Target, a DUF2007 domain-containing protein from Urinicoccus: MEELIFLINVYSDLERGIATVALEDAGIPYSLKDYESGNYMRLLTGSSIYGCEIDVAPEDYDRAVEVVMTVLGPGIFEKQNQ

Starting binder, a nanobody (VHH): QVQLVESGGGSVQAGGSLRLSCVASGDTSSIKFYGWFRQAPGKEREGVAALVTRDGRTYYADSVKGRFTVSLDNAKNTVYLQMNSLKPEDTALYYCAAYAVDREYGSGPVPYLYWGQGTQVTVSA

A model of the two together, with the target as the first chain:
């Protein structure tokens, strides 16, 4: 297993589902990490999932960003920095 | 190119049901998933449901799980959203979307998300 780096956090089953489908379609290997307890609490959660991290290989990062921005919109990356 | 046309929106009382339809045309074989999105006035567009065309996997926003069902009639290239137990907070303009890889661009596949024009759903208390 090559080293993977952080791509994005997703906070709903829908976000995780469409992001991973798009990565799979692009042929980009990824891994998922669940935030069981979560280090970040949303003020009001509409999700049964506290958060899930998607990681990719460094060589795939730029392609993965393009794919995720297509399906989730560029604002998803802005949320990551908050 | 893919074109999407939604229909089935309308007004309903809380607790009621509606079924939205979205007919896809054009290069529909390139579609990897269909999605339903919605946008309430003054809010950002949010995802509601998605269906993967290859294997039928479905995903839902937590706010609609158990109430909404997405389905696909592949022969008619029509995706549906069955909305049950509707709440006033479901009021929004609902958009059909299709994620595709567009080979017409040239030297390689380019991912693209196609959108319909939207259909209004209004749920009164």

Residues are numbered sequentially along each chain, without an antibody numbering scheme. The site lies on the target's helices. Leu14, Gly17, Ile18, Val21, Ala22, Val67, Thr70 and Val71 form a mostly nonpolar surface, accompanied by the charged Asp13, Arg16, Glu24 and Asp25. The nanobody meets it with all three CDR loops.

All structures and binding effects here are computed, and however plausible they look, none has been measured. Each candidate is compared with the parent sequence, the best design up to that point.

## Leucine at 111

What does P111L do to a CDR3 proline that rests on the target's Thr70? It is predicted to diminish binding. Leucine reaches the target's Val67 instead, while binder Tyr99 leaves Thr70 and binder Lys32 loses its salt bridge to Asp25. The branched side chain may unsettle the fit of neighboring residues.

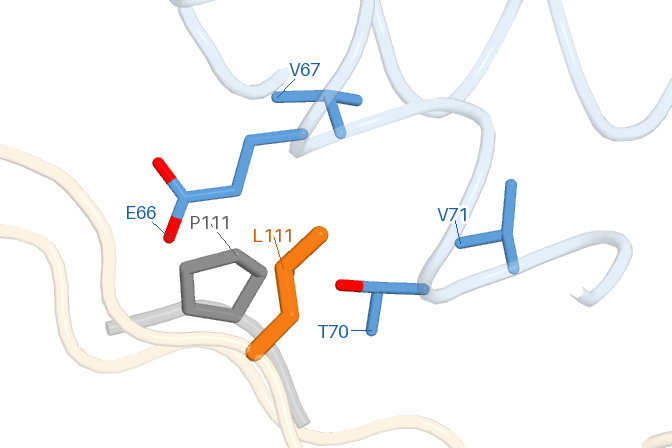
P111L beside target Val67 and Thr70, with the old side chain gray, the new one orange and target residues blue. The close-ups each come from a single predicted structure, whose polar contacts are dashed; the text goes by what most predictions agree on, which may be fewer bonds.

## Valine at 59

Tyr59 in CDR2 lies against the target's Leu14 and Gly17, so how does Y59V fare? Predicted binding diminishes sharply, and no reliable bound arrangement emerges. Glycine leaves an open patch on a helix, which a broad ring can cover and a short valine probably cannot.

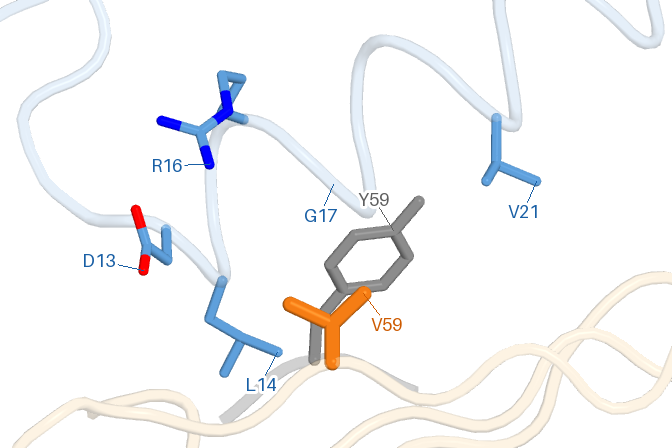
Y59V with target Leu14 and Gly17.

## Edits at 101 and 111

In CDR3, Val101 grazes the target's Asp25 and Pro111 sits on Thr70. What follows from V101T+P111L? The pair is predicted to diminish binding. Thr101 still only grazes Asp25, and Leu111 touches both Val67 and Thr70, but binder Tyr99 slips off Ala22 and Thr70. Since P111L alone behaves similarly, leucine is the likelier cause.

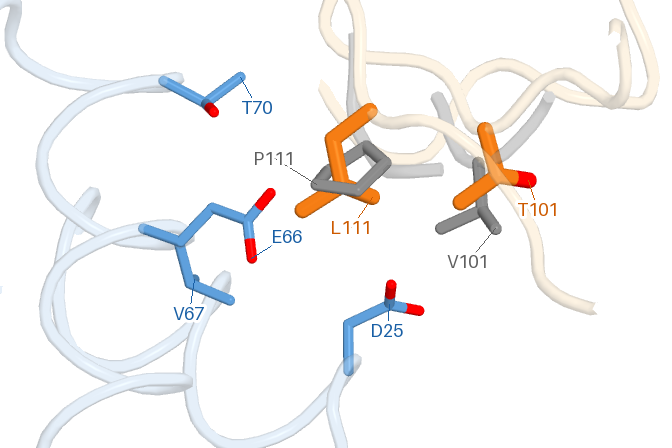
V101T+P111L with target Asp25, Val67 and Thr70.

## Isoleucine at 59

Can Y59I replace the tyrosine covering the target's Leu14 and Gly17? This candidate is predicted to diminish binding, though less severely than valine. Isoleucine keeps both contacts, which suggests that its extra carbon helps but that a branched chain covers the patch less well than a ring.

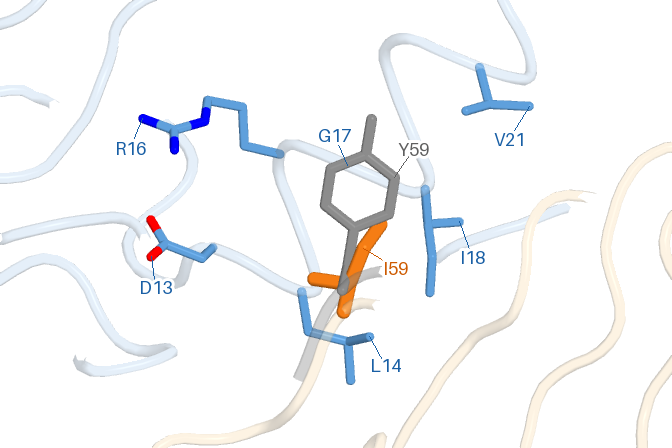
Y59I with target Leu14 and Gly17.

## Alanines in CDR2

What happens with V52A+Y59A, which trims the side chains touching the target's Val21 and its Leu14 and Gly17, respectively? Binding is predicted to diminish greatly. The complex has no dependable pose, probably because too much nonpolar surface is gone. Shortening residue 59 alone can do this, so the cost of V52A is unknown.

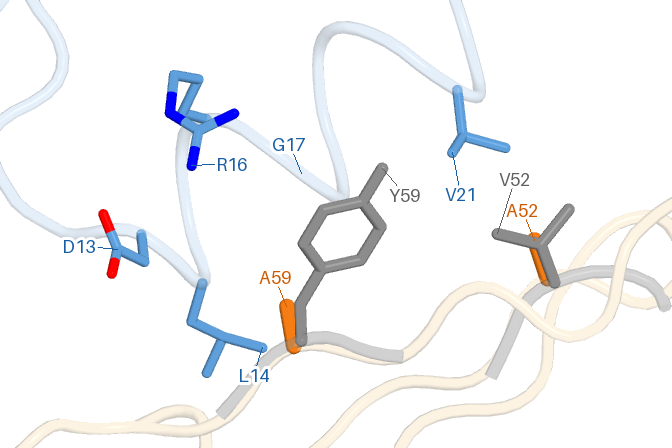
V52A+Y59A with target Leu14, Gly17 and Val21.

## Glutamate at 32

Lys32 in CDR1 touches the target's Asp25 and forms a salt bridge with it. How does the charge reversal K32E play out? The prediction is diminished binding. Glutamate remains against Asp25, so two negative charges now sit close together and presumably repel.

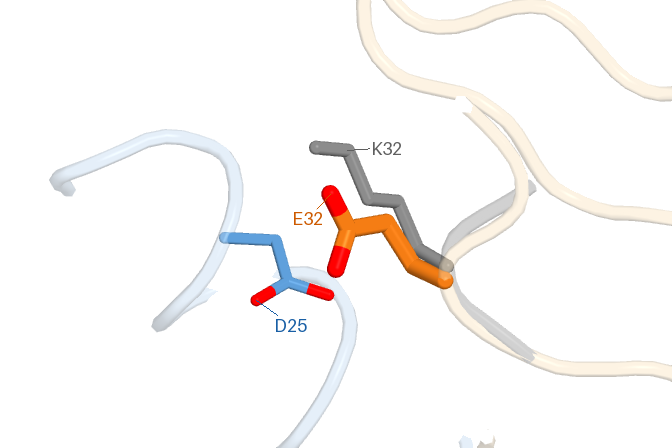
K32E with target Asp25.

## Lysine at 57

Does R57K matter, given that this CDR2 arginine makes a salt bridge with the target's Glu24? Predicted binding is about the same. Lysine keeps the charge but finds no lasting partner on the target, so the bridge appears to contribute little.

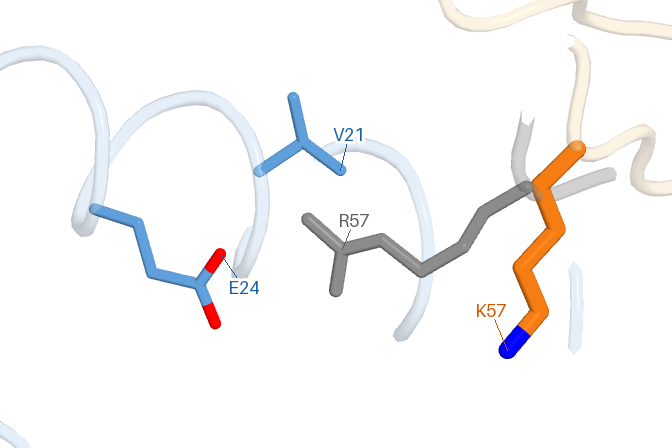
R57K with target Val21 and Glu24.

## Asparagine at 57

What if R57N removes the charge facing the target's Glu24 altogether? Binding is predicted to hold steady, and the parent sequence keeps arginine. Asparagine makes no persistent contact either. Exposed salt bridges often yield little because water already satisfies both charges, which may be the case here.

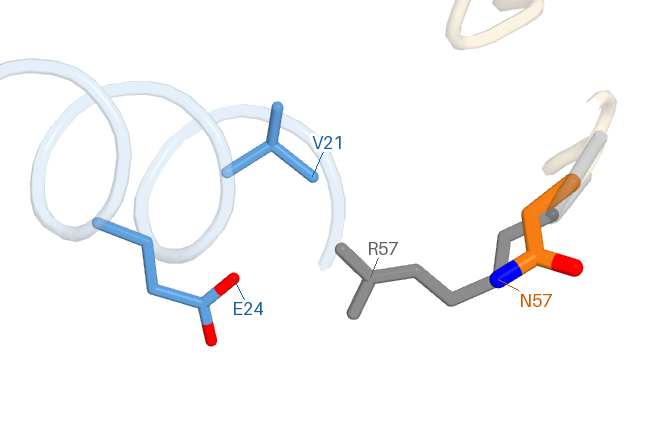
R57N with target Val21 and Glu24.

## Glycine at 33

Phe33 in CDR1 presses on the target's Ile18 and Val71, so what comes of F33G? The edit is predicted to diminish binding. Glycine has no steady contact with the target, and the bridge from binder Lys32 to Asp25 also disappears. Losing the ring likely leaves a hydrophobic gap and a looser loop.

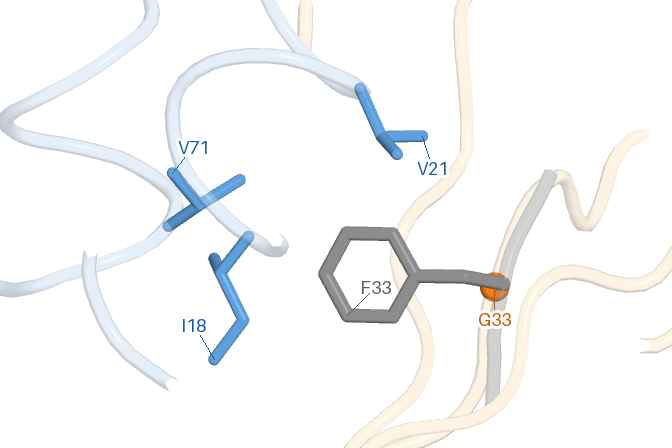
F33G with target Ile18, Val21 and Val71.

## Edits at 99 and 111

In CDR3, Tyr99 spans the target's Ala22, Thr70 and Val71, and Pro111 meets Thr70. How does Y99A+P111E compare? Diminished binding is predicted. Ala99 falls out of contact and Glu111 only brushes Thr70, although binder Arg54 gains a salt bridge to Asp25. Either the missing ring or an added acid near an acidic surface could be responsible.

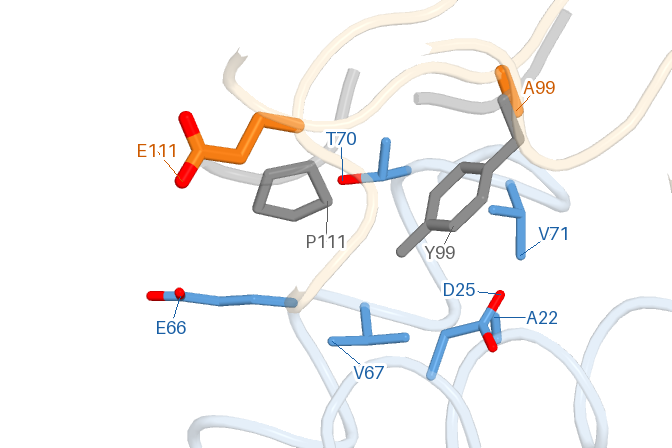
Y99A+P111E with target Ala22, Asp25, Thr70 and Val71.

## Edits at 50 and 112

Ala50 in CDR2 just reaches the target's Leu14 and Ile18, and Tyr112 in CDR3 just reaches Thr70. What is the effect of A50Y+Y112Q? Together they are predicted to diminish binding. Yet Tyr50 contacts Leu14, Gly17, Ile18 and Val21 and hydrogen-bonds to the Gly17 backbone, while Gln112 stays marginal. These contacts do not explain the loss, and neither edit is tested alone.

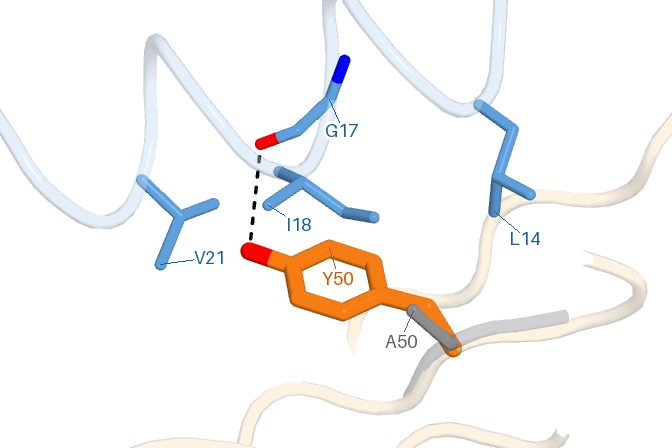
A50Y with target Leu14, Gly17, Ile18 and Val21.

## Phenylalanine at 112

Does Y112F, which removes the hydroxyl from a ring skimming the target's Thr70, make a difference? No real change in binding is predicted, and the edit is not kept. Phenylalanine skims Thr70 in the same way, so the hydroxyl seems to have no important role.

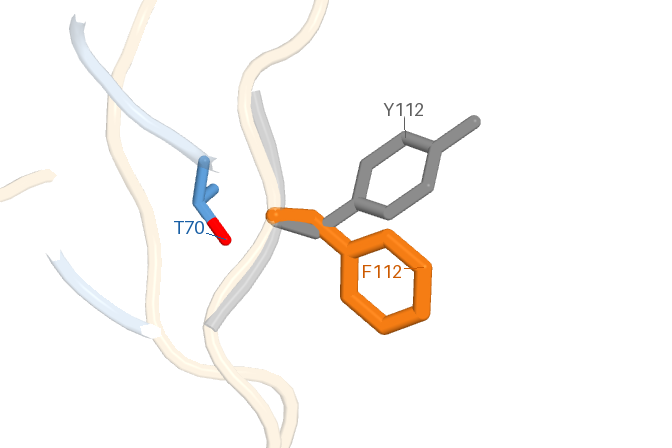
Y112F with target Thr70.

## Methionine at 113

Leu113 in CDR3 leans on the target's Thr70, so what does L113M bring? It is predicted to boost binding, and this candidate becomes the parent sequence. Methionine touches the same residue. No new contact accounts for the gain, though a flexible, unbranched chain may settle more comfortably against the helix.

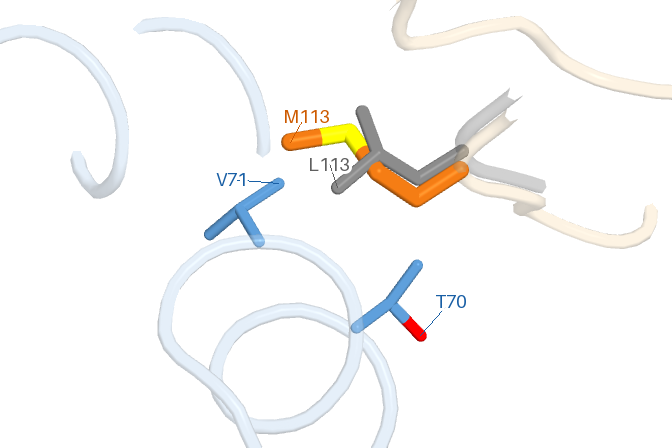
L113M with target Thr70 and Val71.

## Isoleucine at 50

How does A50I fare, enlarging an alanine that hardly reaches the target's Leu14 and Ile18? Predicted binding stays level, so alanine remains. Isoleucine does sit against both residues. There is apparently room for it, but filling that room brings no clear benefit.

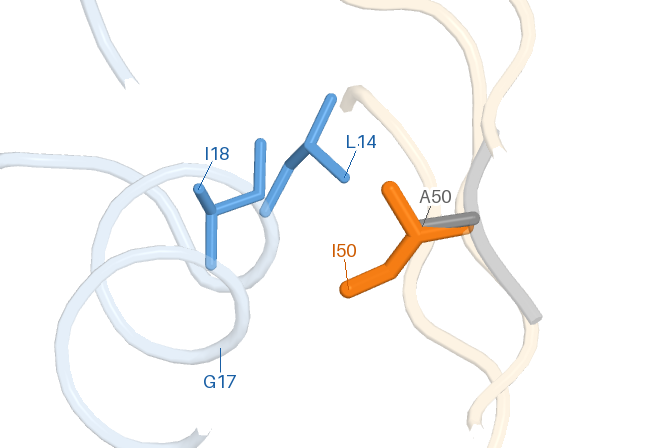
A50I with target Leu14, Gly17 and Ile18.

## Edits at 59 and 99

In the parent sequence, Tyr59 covers the target's Asp13, Leu14 and Gly17, and Tyr99 covers Ala22, Thr70 and Val71. What does Y59H+Y99M do? The combination is predicted to diminish binding. His59 retains its neighbors and adds a hydrogen bond to Asp13, while Met99 keeps Ala22 and Val71 but misses Thr70. One or both sites may prefer a larger aromatic surface.

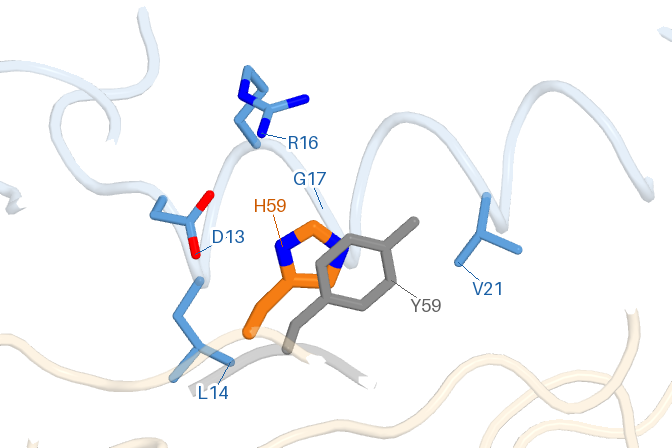
Y59H with target Asp13, Leu14 and Gly17.

## Edits at 32 and 101

What about K32A+V101T, which changes both the lysine bridging to the target's Asp25 and the valine brushing it? This candidate is predicted to boost binding and takes over as the parent sequence. Ala32 touches Asp25 without a salt bridge, and Thr101 remains peripheral. Binder Tyr99 now reaches Asp25, and binder Pro111 gains contact with Val67 and Thr70. CDR3 may seat better, though the credit cannot be split between the edits.

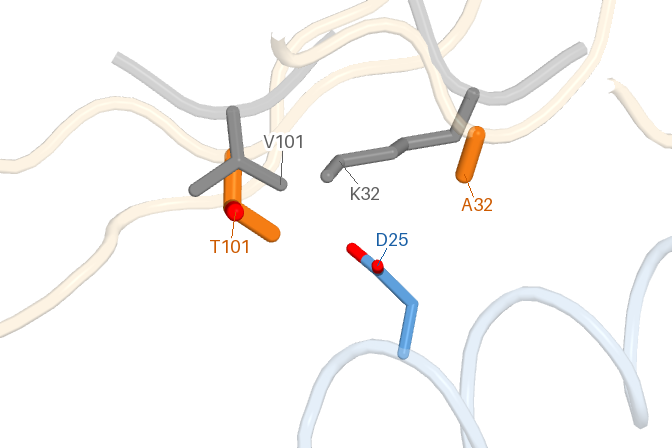
K32A+V101T with target Asp25.

## Edits at 52 and 111

Val52 rests on the target's Val21, and Pro111 now lies along Glu66, Val67 and Thr70. Where does V52W+P111H lead? A large drop in binding is predicted. Trp52 touches Val21 and Asp25, while His111 gives up the proline's contacts and hydrogen-bonds to Asp25. Tryptophan may be too bulky for this spot, but histidine could share the blame.

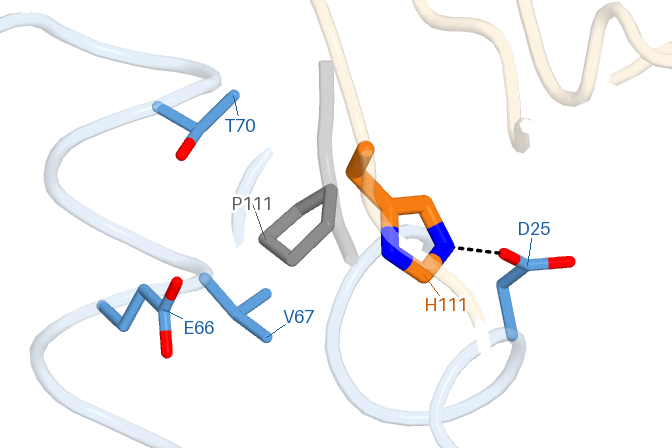
P111H with target Asp25, Glu66, Val67 and Thr70.

## Edits at 111 and 112

How does P111K+Y112T perform, replacing the proline on the target's Glu66, Val67 and Thr70 and the tyrosine at the fringe of Thr70? A boost in binding is predicted, and both edits enter the parent sequence. Lys111 forms a salt bridge with Asp25, while Thr112 stays at the fringe. Binder Phe33 gains Val21 and binder Ala50 gains Ile18, although Tyr99 lets go of Asp25 and Thr70. Pairing with Asp25, whose original lysine partner is gone, plausibly helps, but the threonine may also contribute.

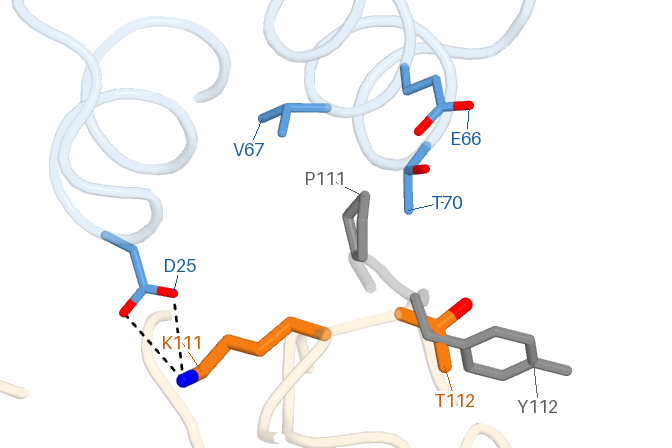
P111K+Y112T with target Asp25, Glu66, Val67 and Thr70.

## Phenylalanine at 99, proline at 111

Tyr99 now touches the target's Ala22 and Val71, and Lys111 pairs with Asp25. What results from Y99F+K111P? Binding is predicted to be essentially unchanged, so the parent sequence stands. Phe99 adds Asp25 and Thr70 to its contacts, Pro111 returns to Glu66, Val67 and Thr70, and binder Thr101 hydrogen-bonds to Asp25. These gains may offset the lost salt bridge.

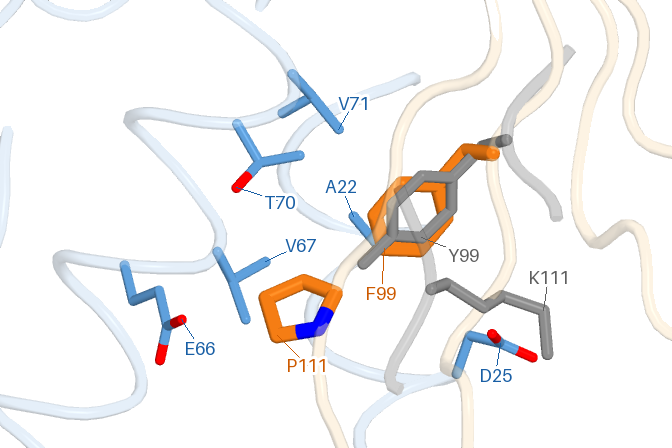
Y99F+K111P with target Ala22, Asp25, Val67, Thr70 and Val71.

## What this target wants

The best design carries K32A+V101T+P111K+Y112T+L113M. It has a confidently modelled interface and is predicted to bind far better than the starting nanobody.

Final sequence: QVQLVESGGGSVQAGGSLRLSCVASGDTSSIAFYGWFRQAPGKEREGVAALVTRDGRTYYADSVKGRFTVSLDNAKNTVYLQMNSLKPEDTALYYCAAYATDREYGSGPVKTMYWGQGTQVTVSA

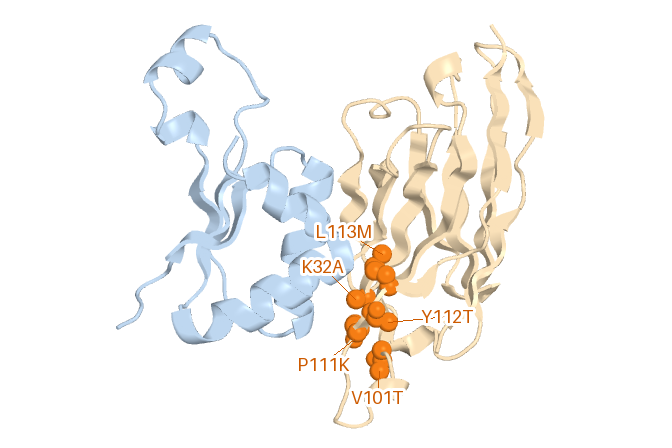
The whole final complex, with the target pale blue, the binder pale orange and the side chains that differ from the start as orange spheres.

The predictions favor aromatic cover for the target's nonpolar helical surface. Binder Tyr59 belongs over Leu14 and Gly17, and Phe33 over Ile18, Val21 and Val71. Position 99, on Ala22 and Val71, also appears to suit tyrosine or phenylalanine, although it is only ever edited alongside another residue. Around these rings, the favored choices are methionine at 113 against Thr70 and Val71, valine at 52 against Val21, and alanine or isoleucine at 50 beside Ile18.

Charge pairs seem more negotiable. The target's Asp25 is well served by Lys111, with alanine at 32 and threonines at 101 and 112, but a design with Phe99 and Pro111 is predicted to do about as well. The bridge from binder Arg57 to Glu24 appears dispensable.

The predictions argue against shrinking the rings at 33 and 59, placing an acid at 32 next to Asp25, and using leucine at 111. Bulky aromatics at 50 and 52 deserve caution, though the evidence comes only from paired edits, in which added contacts come with weaker predicted binding.